Designing a minibinder against an Agenet domain protein from Lotus japonicus

This site mixes aromatic side chains with many acidic ones, so a binder has to cover nonpolar rings while leaving the neighbouring carboxylates either solvated or paired. The target is the protein AGENET DOMAIN (AGD)-CONTAINING P1-like from Lotus japonicus, possibly just one domain of it, and the binder is a helical miniprotein of 79 residues. All structures and outcomes here are computed rather than measured, so every effect on binding is a prediction.

Target sequence: MEVPPPPPQMEVPPPPVIYNIGDQVEVIGHEDGFFDSYFEATVVSLLDGGRYWVEYETLVEDDETGIPLKEAILPTNLRPAPPRVNVRGEYKLDQMVNVFYNDGWWYGRVNGKILGYHAKGYTVHFSTYNETLPFHCSCMRVHHDFIDGEWHRV

Starting binder: DIEAMMAALREALDESSTPEEANERFIQIIERFAEEAENRRDRRDLRRLRRYFQDNPDLSFFSLWFIAARFLRRMLRRQ

The starting binder engages the target mainly through helix 4. Its Phe62 and Phe66 lie against target aromatic rings, its Ser63 makes hydrogen bonds, and its Arg70, Arg73, Arg74 and Arg77 pair with target carboxylates, as does Arg48 on helix 3. Each step makes one substitution in the running best, which is replaced only when a variant ranks above it.

Step 1 is A69F, in helix 4, and predicted affinity decreases relative to the starting design. Binder Ala69 only grazes target Asp32, Gly33 and Phe34. With phenylalanine there, the binder cannot be placed on the target with confidence, so there are no new contacts to interpret. A rigid ring may be hard to fit beside this target loop. Alanine stays.

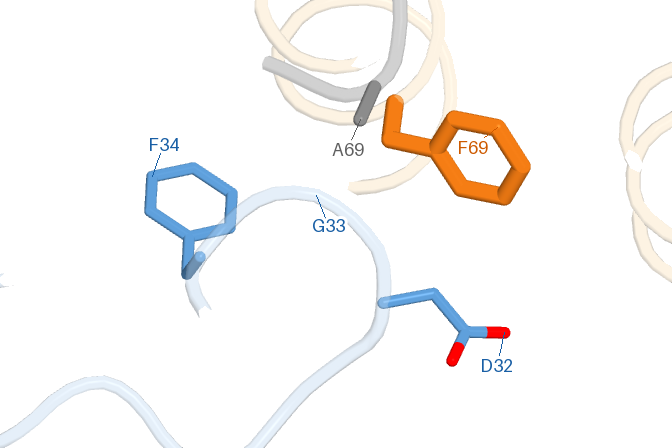
A69F beside target Asp32, Gly33 and Phe34, with the old side chain in gray, the new one in orange and target residues in blue. The close-ups each come from a single predicted structure, whose polar contacts are dashed; a bond that most other predictions lack is treated as absent in the text.

With F62D, step 2, the binder likely ranks far below the running best. Binder Phe62, early in helix 4, nestles against target Tyr101, Trp106, Phe126 and Tyr129 and has a backbone hydrogen bond to target Glu131. The aspartate variant yields no reliable complex and is dropped. A small, charged group is presumably costly to bury among these rings.

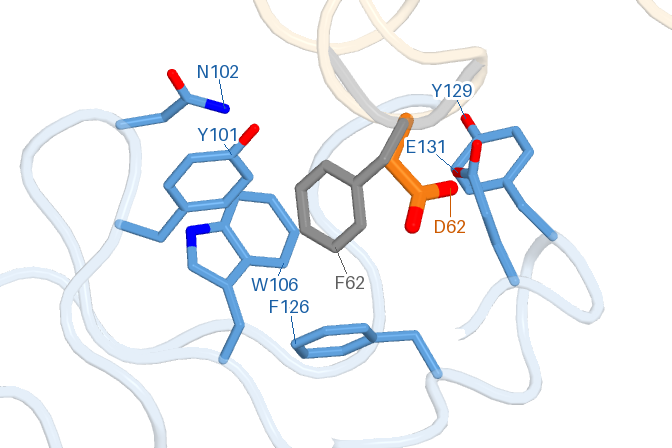
F62D, overlaid on the earlier design's pose, among target Tyr101, Trp106, Phe126, Tyr129 and Glu131.

Should W65F be adopted in step 3, the target is expected to be held more tightly. On helix 4, binder Trp65 rests against target Gly33, whereas Phe65 also reaches target Asp32 and Tyr129. The smaller ring seems to fit this space better. Elsewhere, binder Met6 gains contact with target Asp32, and binder Arg73 stops packing against target Glu31. W65F is carried forward.

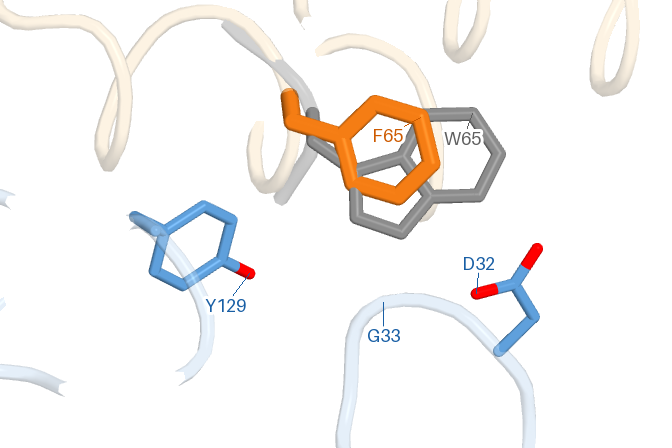
W65F with target Asp32, Gly33 and Tyr129.

Step 4 gives a binder carrying F66Y, which is predicted to outperform the running best by a wide margin. On helix 4, binder Phe66 contacts target Phe34, Phe39, Asn102 and Trp106. Tyrosine keeps these partners and adds packing and a hydrogen bond with target Asp103, although binder Arg70 loses contact with target Leu59. The gain plausibly comes from a hydroxyl that can donate to a carboxylate while the ring stays among aromatic neighbours. F66Y joins the running best.

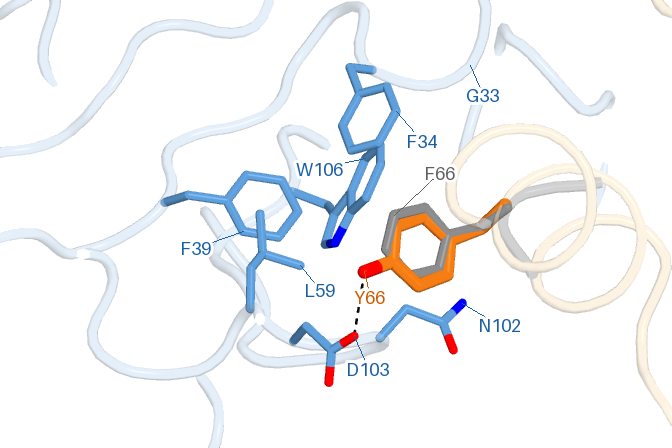
F66Y with target Phe34, Phe39, Asn102, Asp103 and Trp106.

In step 5, the computed affinity of the L13Y variant comes out behind that of the running best. Binder Leu13, on helix 1, leans on target Tyr129, which the new tyrosine hardly reaches. Binder Phe65 also loses that target residue and binder Phe62 loses target Leu133, while binder Arg70 regains target Leu59. The larger side chain may disturb the packing around it. Leucine is retained.

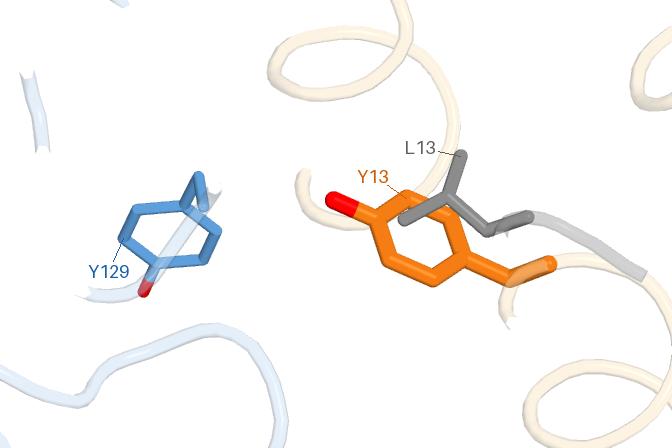
L13Y next to target Tyr129.

Following F33Y in step 6, predicted affinity is roughly maintained. Binder position 33 is on helix 2, and neither ring makes lasting contact with the target, which probably explains why the added hydroxyl matters so little. Binder Arg70 picks up target Leu59 with no evident benefit. The substitution is not kept.

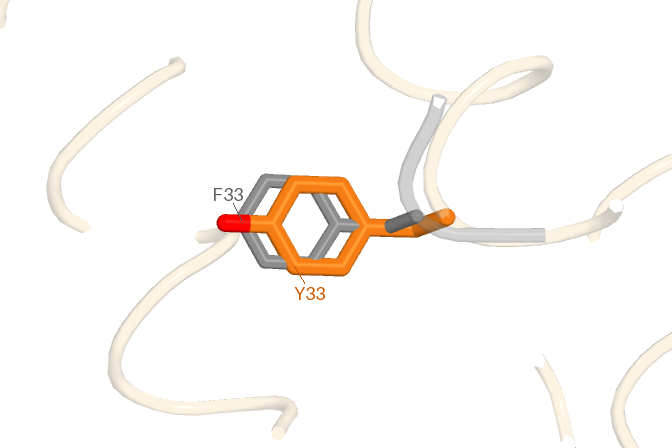
F33Y, with no target residue near enough to be drawn.

With A69M, step 7, the binder likely ranks alongside the running best. Where alanine only skims the target loop, binder Met69 settles against target Gly33. Binder Arg73 gains a hydrogen bond to the backbone of target Asp32 but loses a salt bridge to target Glu71, and binder Arg74 gains packing with target Glu61. Also lost are the contact of binder Met6 with target Asp32 and the hydrogen bond of binder Ser60 to target Tyr101. Flexible methionine may adapt where phenylalanine cannot, but gains and losses appear to cancel, and Ala69 stays.

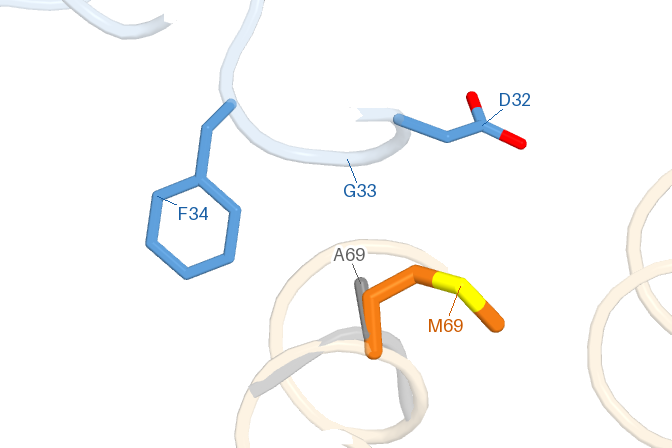
A69M beside target Asp32, Gly33 and Phe34.

Should S60T be adopted in step 8, the target is predicted to be held about equally tightly. Binder Ser60, in the loop before helix 4, hydrogen-bonds to target Tyr101 and touches target Leu133. Threonine preserves the hydroxyl and the same interactions, and its extra methyl group apparently adds little. The running best keeps serine.

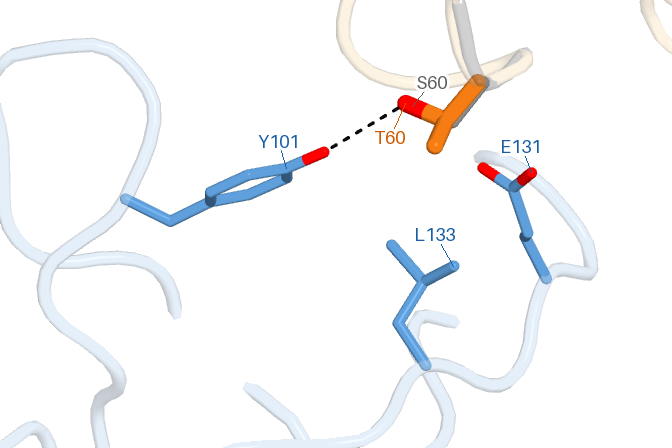
S60T with target Tyr101, Glu131 and Leu133.

The binder in step 9 carries Y66W and is modelled to underperform the running best severely. Binder Trp66 still meets target Phe34, Phe39, Asn102 and Trp106 and adds Leu59, but gives up the packing and hydrogen bond with Asp103. The hydrogen bonds from binder Ser60 to target Tyr101 and from binder Ser63 to target Asn102 also disappear, while binder Arg70 gains a salt bridge to target Asp63. The bulkier indole may push nearby polar groups out of alignment. Tyr66 remains.

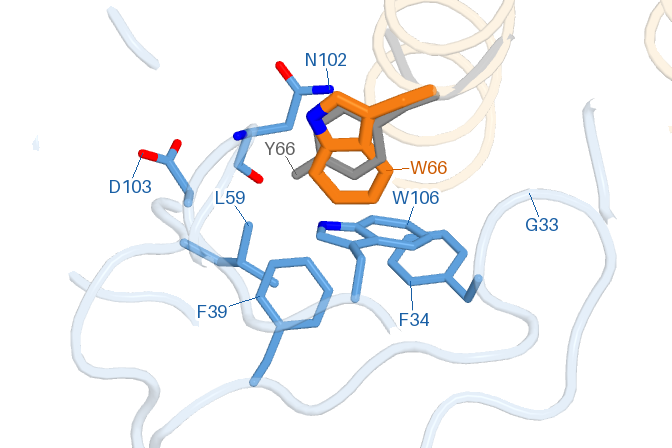
Y66W among target Phe34, Phe39, Leu59, Asn102, Asp103 and Trp106.

In step 10, the predicted affinity of the L72A variant, set against the running best, comes out ahead. Binder position 72 lies on helix 4, yet neither leucine nor alanine has a persistent partner on the target. The only contact change is that binder Met6 leaves target Asp32, so the contacts do not explain the gain. L72A is carried forward.

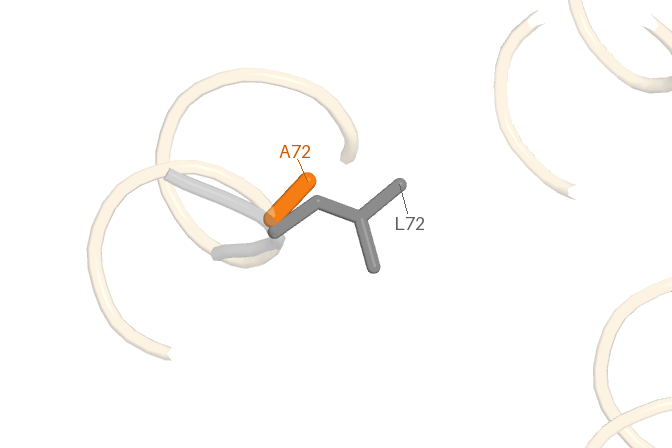
L72A, with no target residue within drawing range.

Step 11 is the reversion Y66F, and computed affinity decreases against the running best. Binder Phe66 keeps target Phe34, Phe39, Asn102 and Trp106 as neighbours but no longer touches or hydrogen-bonds to Asp103. Binder Leu13 also loses target Tyr129. Together with steps 4 and 9, this suggests that the link from the tyrosine hydroxyl to target Asp103 is what sets Tyr66 apart. The reversion is discarded.

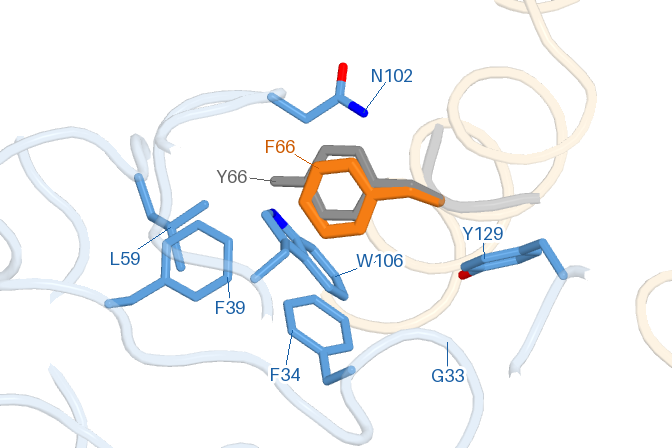
Y66F with target Phe34, Phe39, Asn102, Trp106 and Tyr129.

With F62V, step 12, the binder likely ranks below the running best. Binder Val62 retains the backbone hydrogen bond to target Glu131 and still touches target Tyr101, Trp106, Phe126 and Tyr129, but misses Leu133, which Phe62 now reaches. New contacts of binder Tyr66 with target Leu59 and binder Ala69 with target Phe34 do not compensate. Valine is nonpolar but probably fills this pocket less fully, and Phe62 is kept.

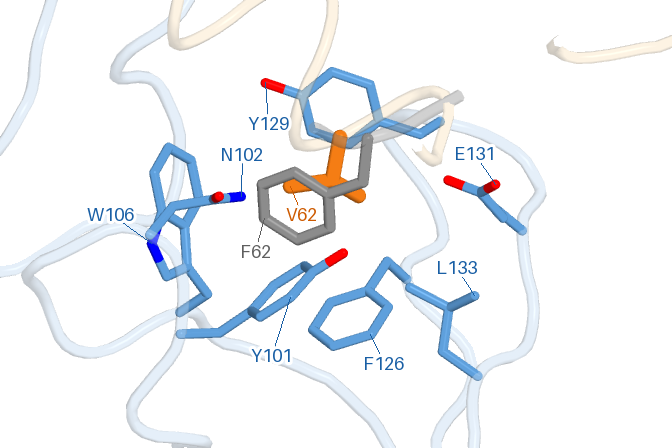
F62V among target Tyr101, Trp106, Phe126, Tyr129, Glu131 and Leu133.

Should R73E be adopted in step 13, the target is expected to be held far more weakly. Binder Arg73, late in helix 4, forms salt bridges with target Glu31 and Glu71 and lies against target Phe34. No trustworthy binding arrangement emerges for the glutamate variant. Reversing the charge likely turns attraction into repulsion in this acidic region. Arginine stays.

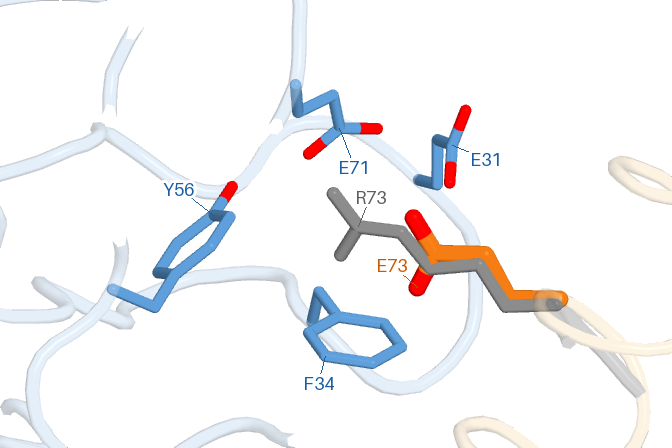
R73E, superimposed on the earlier design's pose, near target Glu31, Phe34, Tyr56 and Glu71.

Step 14 gives a binder carrying S63L, which falls far short of the running best in predicted binding. Binder Ser63, near the start of helix 4, hydrogen-bonds to target Tyr101 and Asn102. The leucine variant has no dependable placement on the target. Its side chain cannot make hydrogen bonds and may also be too large for the space, though this step cannot separate the two effects. Serine is retained.

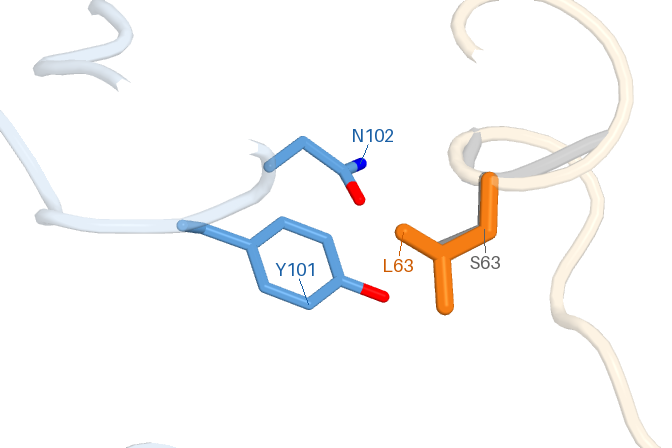
S63L, laid over the earlier design's pose, with target Tyr101 and Asn102.

In step 15, the modelled affinity of the F62P variant comes out far behind that of the running best. Binder Pro62 touches target Tyr129, Glu131 and Leu133, but loses Tyr101, Trp106 and Phe126 along with the backbone hydrogen bond to Glu131. Proline has neither an aromatic ring nor an amide hydrogen to donate, which may be why it costs more than valine. It is not adopted.

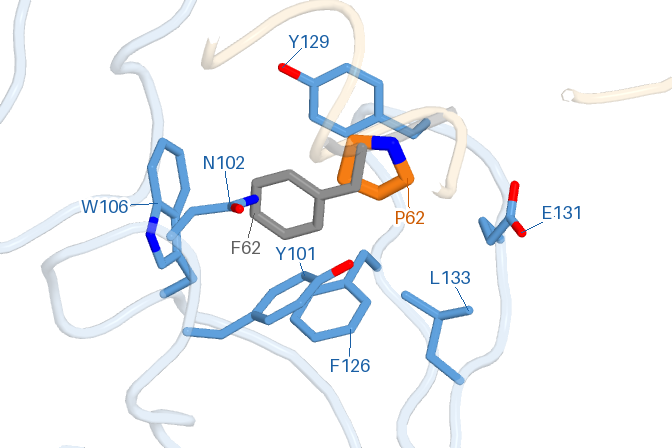
F62P with target Tyr101, Trp106, Phe126, Tyr129, Glu131 and Leu133.

Following F61K in step 16, predicted affinity decreases relative to the running best. At the start of helix 4, binder Phe61 and Lys61 each lie against target Glu131 and make a backbone hydrogen bond to it, so the contacts leave the drop unexplained. Lysine gains no salt bridge here, a reminder that placing a positive charge beside a carboxylate does not ensure a pairing. Phe61 stays.

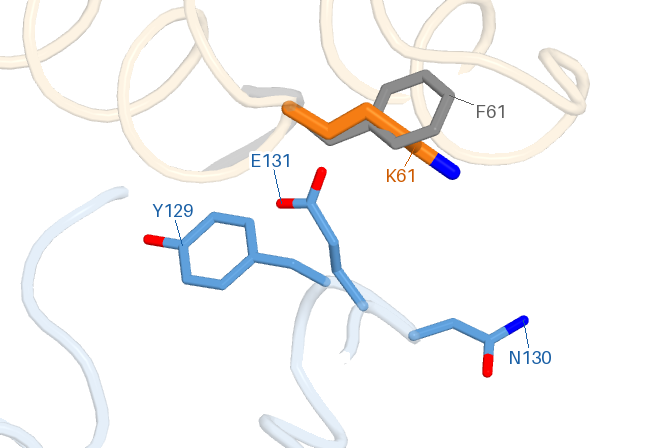
F61K beside target Tyr129, Asn130 and Glu131.

With F62Y, step 17, the binder likely ranks far below the running best. Binder Tyr62 keeps target Tyr101, Trp106, Phe126 and Tyr129 and the backbone hydrogen bond to Glu131, but loses Leu133, while binder Ala69 gains target Phe34. These changes resemble those with valine and do not account for the larger penalty. One possibility is that the hydroxyl is buried without a partner, unlike the one on binder Tyr66. The variant is set aside.

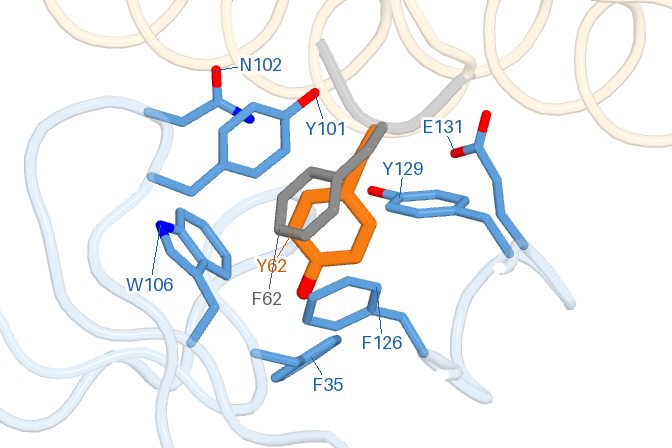
F62Y among target Phe35, Tyr101, Trp106, Phe126, Tyr129 and Glu131.

The best design overall is the one from step 10, combining W65F, F66Y and L72A. It ranks far above the starting binder in predicted binding, and its interface is modelled with confidence.

Final binder: DIEAMMAALREALDESSTPEEANERFIQIIERFAEEAENRRDRRDLRRLRRYFQDNPDLSFFSLFYIAARFARRMLRRQ

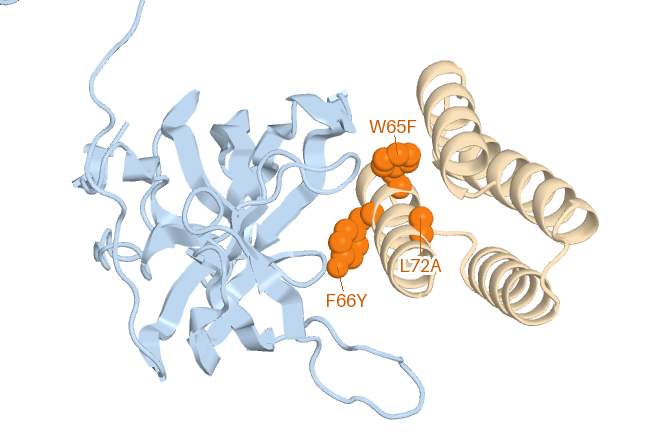
The whole final complex, with the target in pale blue, the binder in pale orange and side chains that differ from the start as orange spheres.

The predictions favor a binder whose helix 4 matches each aromatic side chain to its surroundings. Binder position 62 does best with phenylalanine, enclosed by target Tyr101, Trp106, Phe126, Tyr129 and Leu133, with its backbone free to bond to Glu131. Binder position 66 does best with tyrosine, which combines aromatic packing with a hydrogen bond to target Asp103. In the binder, phenylalanine is also preferred to tryptophan at 65 and to lysine at 61, leucine to tyrosine at 13, and, for reasons that remain unclear, alanine to leucine at 72.

Around these rings, the models favor small hydroxyl groups and well-placed positive charge: serine at binder position 63, serine or threonine at 60, and arginine at 73 facing target Glu31 and Glu71. In the final model, binder Arg10, Arg48, Arg70, Arg74 and Arg77 pair with target Asp32, Glu64, Asp103, Asp63 and Glu61 respectively, though none is tested by substitution. Binder position 69 accepts alanine or methionine but disfavors phenylalanine. The binder changes most worth avoiding, by predicted cost, are aspartate, proline or tyrosine at 62, leucine at 63, tryptophan at 66 and a reversed charge at 73.